Student: What surface does this nanobody cover on its target, a cyclic nucleotide-binding domain-containing protein from an Acidobacteriota bacterium?

Target: MQHTITSERLEDRCFRDILLNLVPGLPPAAASSLSCAPELRNYGIGDLIIREGEPSEGIFLLISGIAQTSISKNGLQTKQVSLHQISAPAVLGLAGTMLAQPSTVTISALKAAETAFISRAQFLQVLAQFPQAGLAFSQLIATELAHTYSHLSQLRGSPRMGSASAPAR

Starting nanobody: QVQLQESGGGLVQPGGSLRLSCAASGDISKFLLAGWYRQSPGKQRELVATIFRSGSTLHVYSVKGRFTISRENAKNAWYLQMNSLKPEDTGVYYCHAKLFLYFQSWGQGTQVTVSS

Folding the sequences together gives this model.
């Protein structure tokens, strides 16, 4: 199915500007290269954007809609455990794409979603051309990791016998 | 967890104006973005406007020129000025914020009704 997103839905329809605001420190030239002719992909409610266990094909710039992350329960593909909702604007698939590893989560459209897809090959080429872009994306991931540690510290302040519960991210 | 509280909703005639306010419990200068969503009757919740940490703004086309998002970091608050209101703007308006890429918070919603 071919997905086409017309730029007339958003006042600021420049994907470059959205990237610059979502990724602190991203060089403008790198943002321009990442946003040059991206593949536009639309998803209806319930459609899979990223499937757990599948090769990481690239990153998705979520420009409208709400995505739902989930994982399979005890390896059963028919049972999904919901983790987080991710509202636009957002970047999806970043970690798996940077690591060239299969996705550890499923991401589906909770609300109808419009995305701009950037292939892994193009993404890595831009990071190679602009080392500061690599630093910016790494700092974004590091920020999310630091937040996870802060959350885990809160759980340690609430002693519970034999039970550990950490949010998946 | 950051808590968000909307105010300023109400009933207004077509062509009228309303100003929504969102008060946050945390330091909004640290947020990646802050914004507004709305849910019209029988429809899904949709983005209306976003203001990024940089001060750059994003408005959906249907509200461009009529709605303006703004922010006051010193008051930990952001606003949606809604002018030239139309019946199709009727719905529940939610303030929304992201502290980090995957860490987001929602308000409880405020009703806006545009009717004649």
């Amino acid at each position: 199915m071919q997905h086409t997103i017309t730029s007339e839905r958003l006042e600021d329809r420049c994907f470059r500007d959205i990237l610059l605001n979502l990724v602190p420190g991203l060089p403008p030239a790198a943002a321009s290269s990442l946003s040059c002719a991206p593949e536009l992909r639309n998803y209806g409610i319930g459609d899979l954007i990223i499937r757990e266990g599948e090769p990481s094909e690239g990153i998705f710039l979520l420009i409208s809609g709400i995505a739902q992350t989930s994982i399979s329960k005890n390896g059963l593909q028919t049972k999904q455990v919901s983790l987080h909702q991710i509202s636009a604007p957002a970047v999806l698939g970043l970690a798996g794409t940077m690591l060239a590893q299969p996705s550890t989560v499923t991401i589906s459209a909770l609300k109808a979603a419009e995305t701009a897809f950037i292939s892994r090959a193009q993404f890595l080429q831009v990071l190679a051309q602009f080392p500061q872009a690599g630093l910016a994306f790494s700092q974004l991931i590091a920020t999310e990791l630091a937040h996870t540690y802060s959350h885990l510290s809160q759980l340690r302040g609430s002693p519970r016998m034999g039970s550990a519960s950490a949010p998946a991210r | 967890q950051v808590q968000l509280q909307e105010s300023g909703g109400g009933l207004v005639q077509p062509g009228g104006s309303l100003r929504l306010s969102c008060a946050a419990s945390g330091d909004i200068s640290k947020f990646l973005l802050a914004g507004w969503y709305r849910q019209s009757p029988g429809k899904q919740r949709e983005l209306v406007a976003t203001i990024f940490r940089s001060g750059s703004t994003l408005h959906v086309y249907s509200v461009k020129g009529r709605f303006t998002i703004s922010r006051e970091n010193a008051k930990n608050a952001w606003y949606l000025q809604m002018n030239s209101l139309k019946p199709e703007d009727t719905g529940v308006y939610y303030c929304h914020a992201k502290l980090f890429l995957y860490f987001q918070s929602w308000g409880q919603g405020t009703q806006v009704t545009v009717s004649s």

Tutor: It covers the target's H84–S87 strand and the turn at P89, flanked by helices carrying N21 and L22 on one side and E144 and H147 on the other. Numbering is sequential along each chain, without an antibody scheme. All structures and binding effects here are computed, not observed.

Student: The first step combines L33→T in CDR1, R53→L and L58→G in CDR2, and H96→E in CDR3. Is binding up, down or flat?

Tutor: Sharply down, by prediction. T33 gives up leucine's packing on target P89, and binder Y61 loses a backbone hydrogen bond to target R9, though E96 still bonds to S87. No single mutation can be blamed.

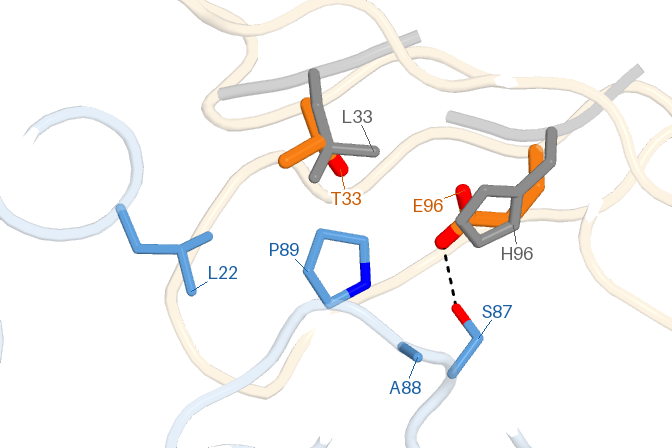
H96→E and L33→T near target L22, S87 and P89, with old side chains gray, new ones orange and target residues blue. Dashes in these pictures mark polar contacts in a single prediction; the text goes by what most predictions agree on, which may be fewer bonds.

Student: With L33→V and CDR3's L101→R, is it stronger or weaker than the baseline, our best design so far?

Tutor: Weaker, as modelled. V33 still meets target P89. R101 forms a salt bridge with target E144 but leaves A90 and L140, while binder Y102 loses its bonds to V91 and E144. The charge pair apparently cannot repay that disruption.

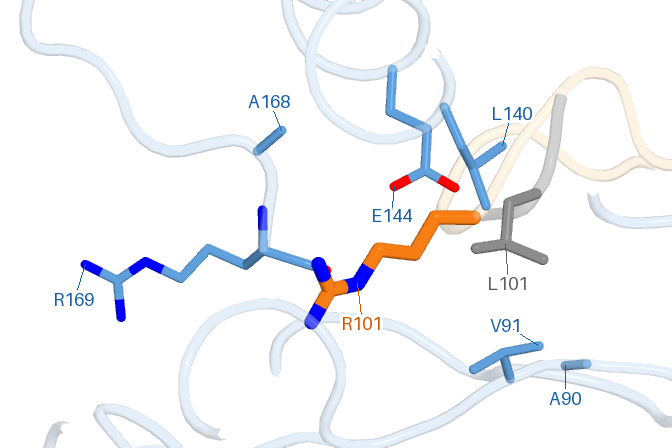
L101→R near target A90, V91, L140 and E144.

Student: True or false: F100→D in CDR3 weakens binding.

Tutor: True, in the prediction. Phenylalanine lies against target T143 and H147. Aspartate hydrogen-bonds to H147 but loses T143, and may be unwelcome near the negative E144.

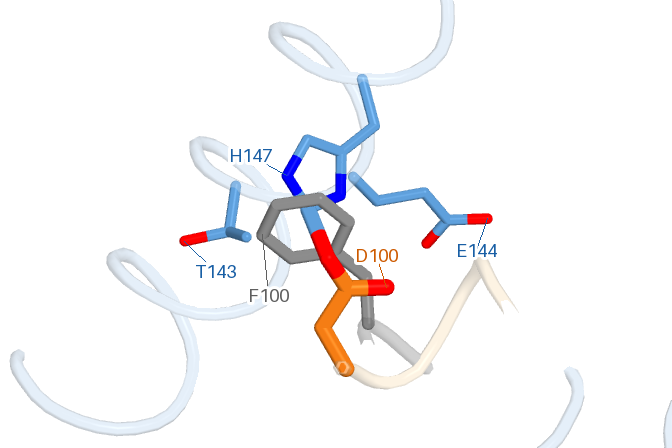
F100→D beside target T143, E144 and H147.

Student: Which way does Q104→T in CDR3 move binding?

Tutor: Up, computationally, making this the baseline. Threonine drops glutamine's bond to the target's Q85 backbone but keeps those to S87 and now packs against it. A short, branched side chain probably fits this strand more snugly.

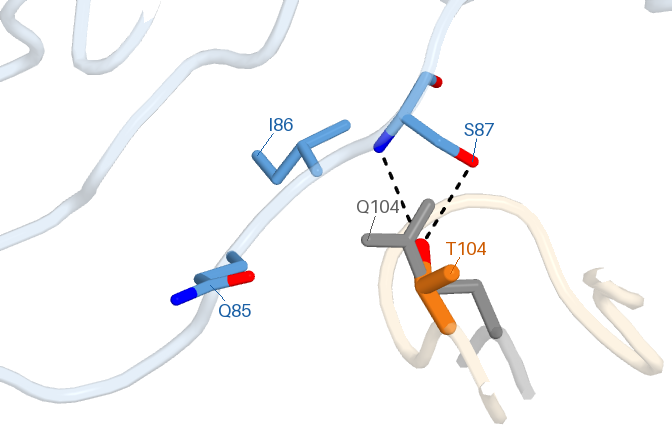
Q104→T beside target Q85, I86 and S87.

Student: Does S56→D in CDR2 make a stronger or weaker binder?

Tutor: Neither; predicted binding is about equal, so S56 stays. Serine only grazes target N21, while aspartate hydrogen-bonds to it, perhaps merely replacing bonds to water.

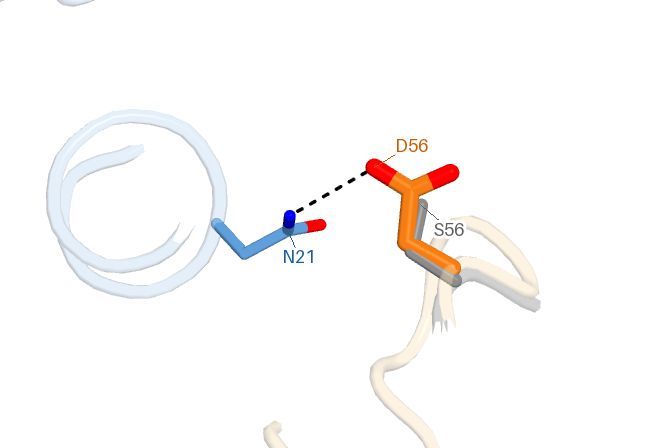
S56→D beside target N21.

Student: True or false: L33→E with CDR2's S54→H binds less well.

Tutor: True, far less well by prediction. No reliable bound arrangement emerges. The mutations replace a leucine on target P89 and a serine bonded to N21, so charge against proline or crowding could be responsible.

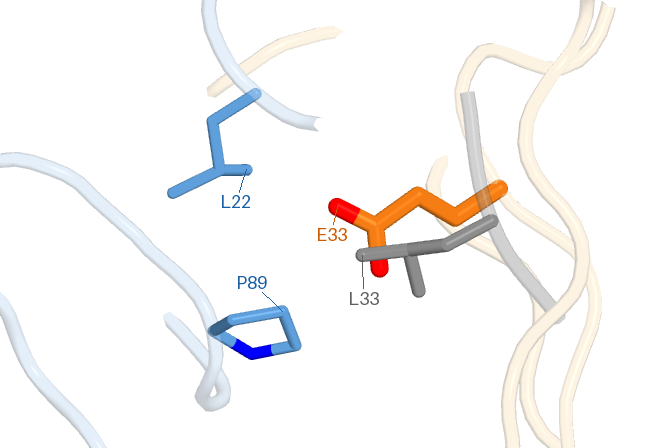
L33→E near target L22 and P89.

Student: Up, down or flat for Y102→F in CDR3?

Tutor: Far down, in the model. Tyrosine rests on target I86 and E144. Phenylalanine leaves I86 for H84, the backbone bond to E144 goes, and the binder shifts. Only a hydroxyl is removed, so it probably helps seat the loop, although the baseline's contacts don't show how.

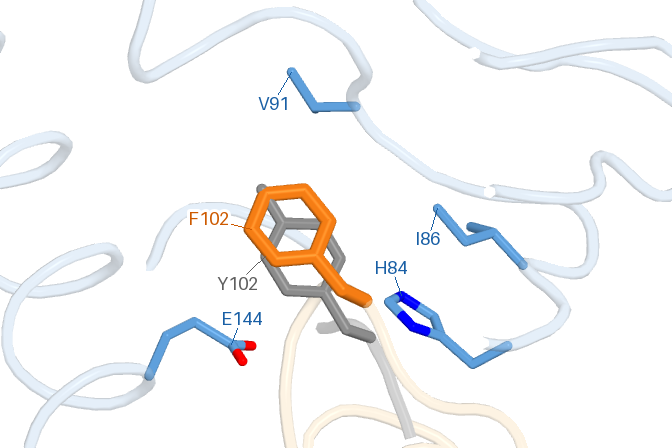
Y102→F among target H84, I86, V91 and E144.

Student: Stronger or weaker with L99→E and L101→Q in CDR3?

Tutor: Predicted stronger, and both carry forward. Position 99 has no lasting target contact either way. Q101 trades leucine's packing on target L140 and E144 for V91, keeping A90 and the backbone bond to E144. Glutamine may suit this partly polar spot, but its share is unknown.

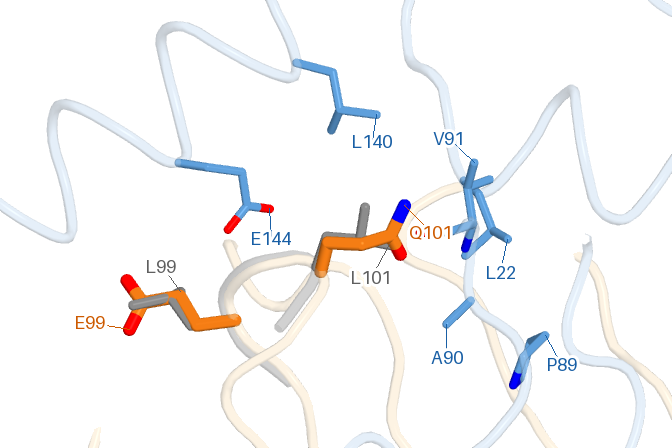
L101→Q and L99→E, with target A90, V91, L140 and E144.

Student: True or false: CDR1's K30→D, with L58→I, Y102→F and T104→E, weakens binding.

Tutor: True, as computed. Position 30 stays clear of the target, I58 keeps target I18, and E104 still bonds to S87. However, binder H96 and framework Y37 lose their hold on S87, and the Y102 hydroxyl is gone again. Any of these losses may contribute.

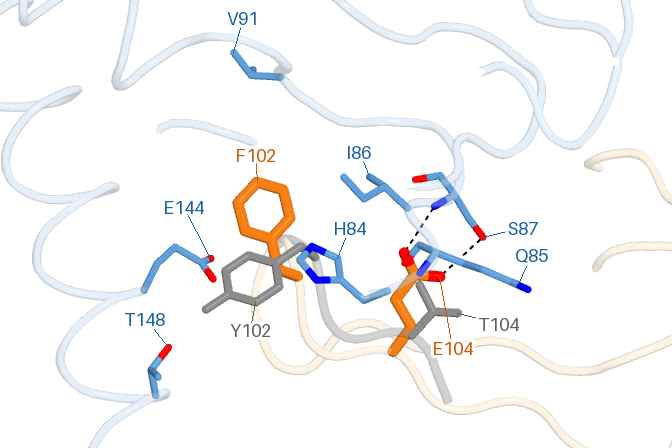
Y102→F and T104→E along target H84–S87 and E144.

Student: Where does binding go with CDR2's F52→W, plus H96→F, F100→W and Y102→F?

Tutor: Steeply down, by prediction. W52 adds target I18 and L22, and W100 bonds to H147, but F96 cannot make histidine's bond to S87, and the binder shifts. Extra aromatic surface seems a poor exchange for the polar groups at 96 and 102.

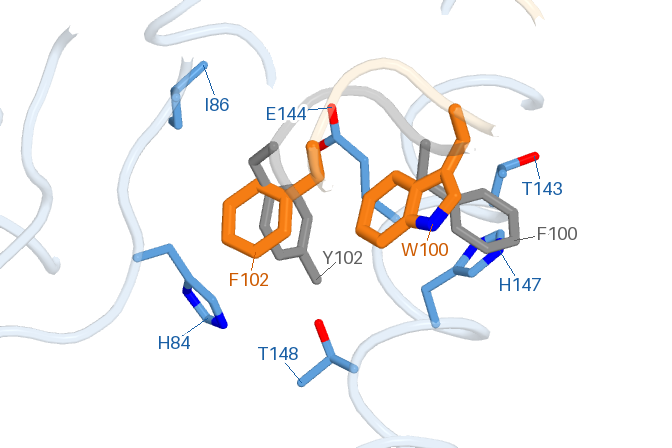
Y102→F and F100→W near target I86, E144 and H147.

Student: Is L33→I with CDR2's T50→L, F52→W and F100→I stronger or weaker?

Tutor: Weaker, in the model. I33, L50 and W52 all touch target P89, and I100 keeps H147, yet binder Y37 loses G65 and S87. Added bulk around the proline may nudge the framework away.

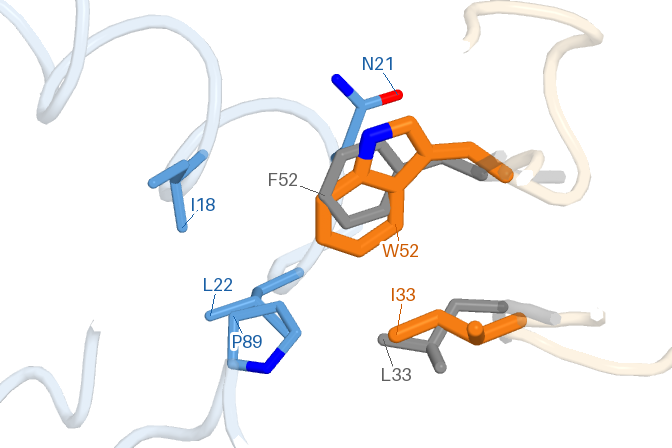
F52→W and L33→I around target I18, N21, L22 and P89.

Student: True or false: L33→G with CDR3's F103→I lowers binding.

Tutor: True, and the predicted drop is large. Glycine has no side chain to cover target P89, and isoleucine only brushes H147 where phenylalanine spans H84, H147 and H151. Binder H96 also loses S87. The two mutations' effects cannot be separated here.

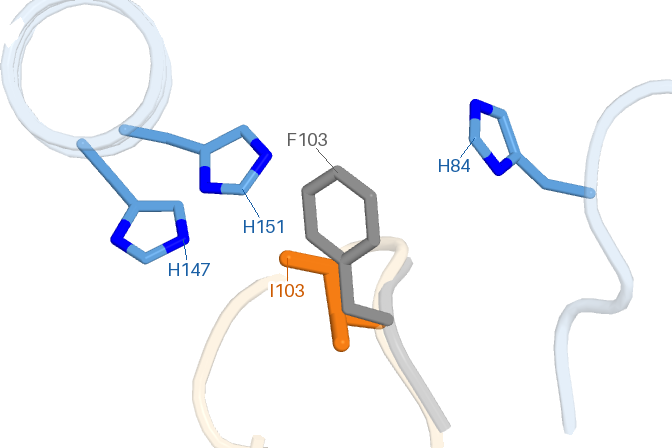
F103→I near target H84, H147 and H151.

Student: Up, down or flat for CDR1's L32→T with F100→L?

Tutor: Flat, as modelled, so neither is kept. T32 has little contact with target L22, while L100 keeps H147 and exchanges T143 for E144. Position 100 apparently needs no aromatic ring.

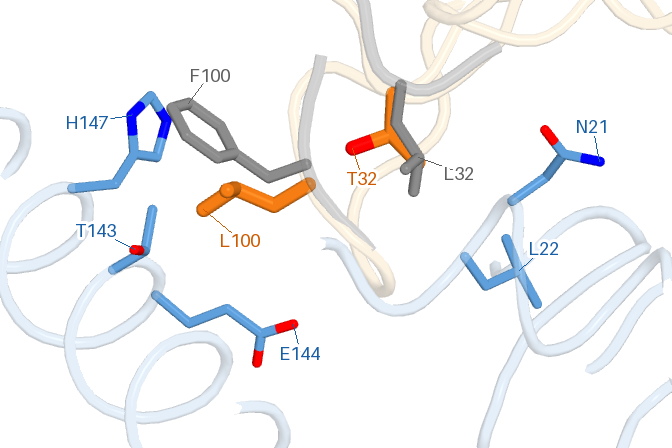
F100→L and L32→T, with target L22, T143, E144 and H147.

Student: Stronger or weaker with L32→Q, L33→V, S56→D and F103→N?

Tutor: Stronger, by prediction, and all four join the baseline. Q32 adds a bond to the target's L22 backbone, V33 keeps P89, and D56 bonds to N21. N103 retains only H84, so broad histidine coverage seems dispensable. S56→D is neutral alone, and no one mutation earns the credit.

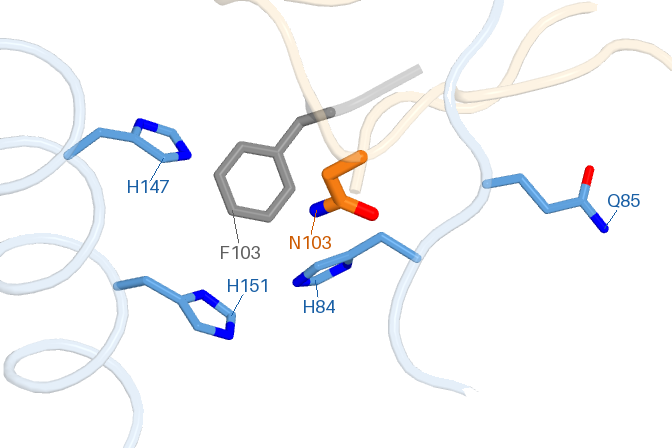
F103→N near target H84, Q85, H147 and H151.

Student: True or false: T50→Y with CDR3's K98→I, Y102→A and T104→K weakens binding.

Tutor: True, severely so in the prediction. No dependable complex is found. The mutations remove K98's bonds to the target's S87 and P89 backbone, the ring on I86, and threonine's fit against S87, plausibly dismantling the central grip.

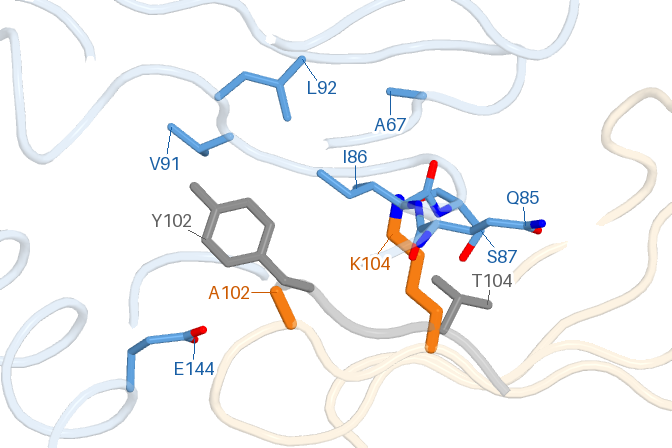
Y102→A and T104→K, laid onto the baseline's pose near target Q85, I86, S87 and E144.

Student: And which direction for T50→Y with Y102→V?

Tutor: Far down, computationally. Y50 keeps target P89, adds A88 and bonds to the I63 backbone, but V102 loses I86 and E144, and the binder shifts. Valine is probably too short, though Y50 may also crowd the interface.

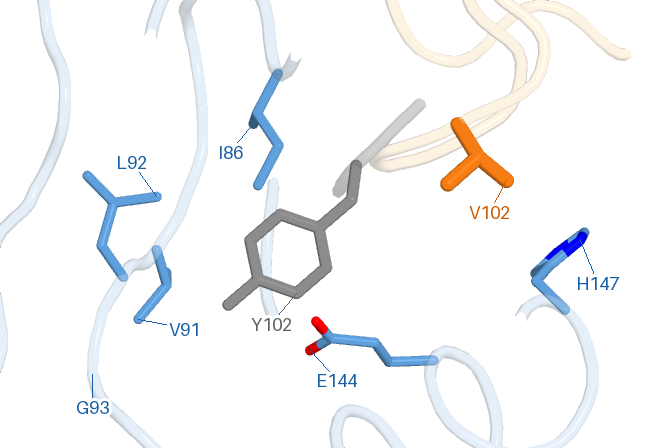
Y102→V near target I86, V91 and E144.

Student: Which design is best overall?

Tutor: The one combining L32→Q, L33→V, S56→D, L99→E, L101→Q, F103→N and Q104→T, predicted to bind far better than the start.

Final nanobody: QVQLQESGGGLVQPGGSLRLSCAASGDISKFQVAGWYRQSPGKQRELVATIFRSGDTLHVYSVKGRFTISRENAKNAWYLQMNSLKPEDTGVYYCHAKEFQYNTSWGQGTQVTVSS

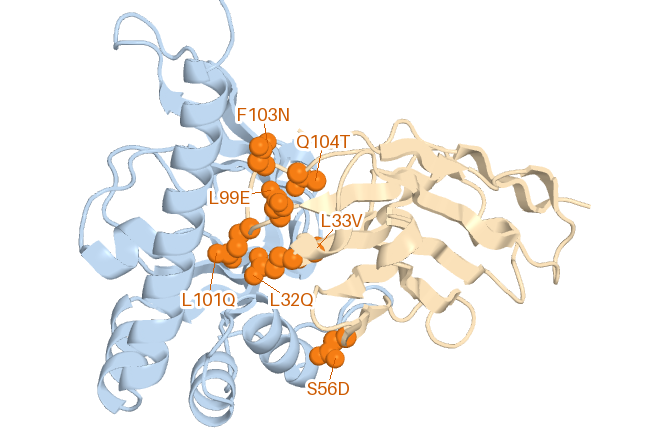
The final complex, with the target pale blue, the binder pale orange and changed side chains as orange spheres.

Student: So what does this target want from a binder?

Tutor: The predictions favor hydrogen bonds along the target's Q85–P89 stretch, supplied by binder Y37, H96, K98 and a compact T104. They favor tyrosine at 102 against target I86 and E144; every design replacing it fares worse. Target P89 suits modest hydrophobic cover from leucine or valine at 33, alongside T50 and F52, and H147 suits phenylalanine or leucine at 100. Neutral polar side chains work at 32, 101 and 103, in combination with other mutations.

They disfavor phenylalanine at 102 and aspartate at 100. With less certainty, since these come in groups, they also disfavor arginine at 101, bulk at 50 and 52, and glycine or polar residues at 33.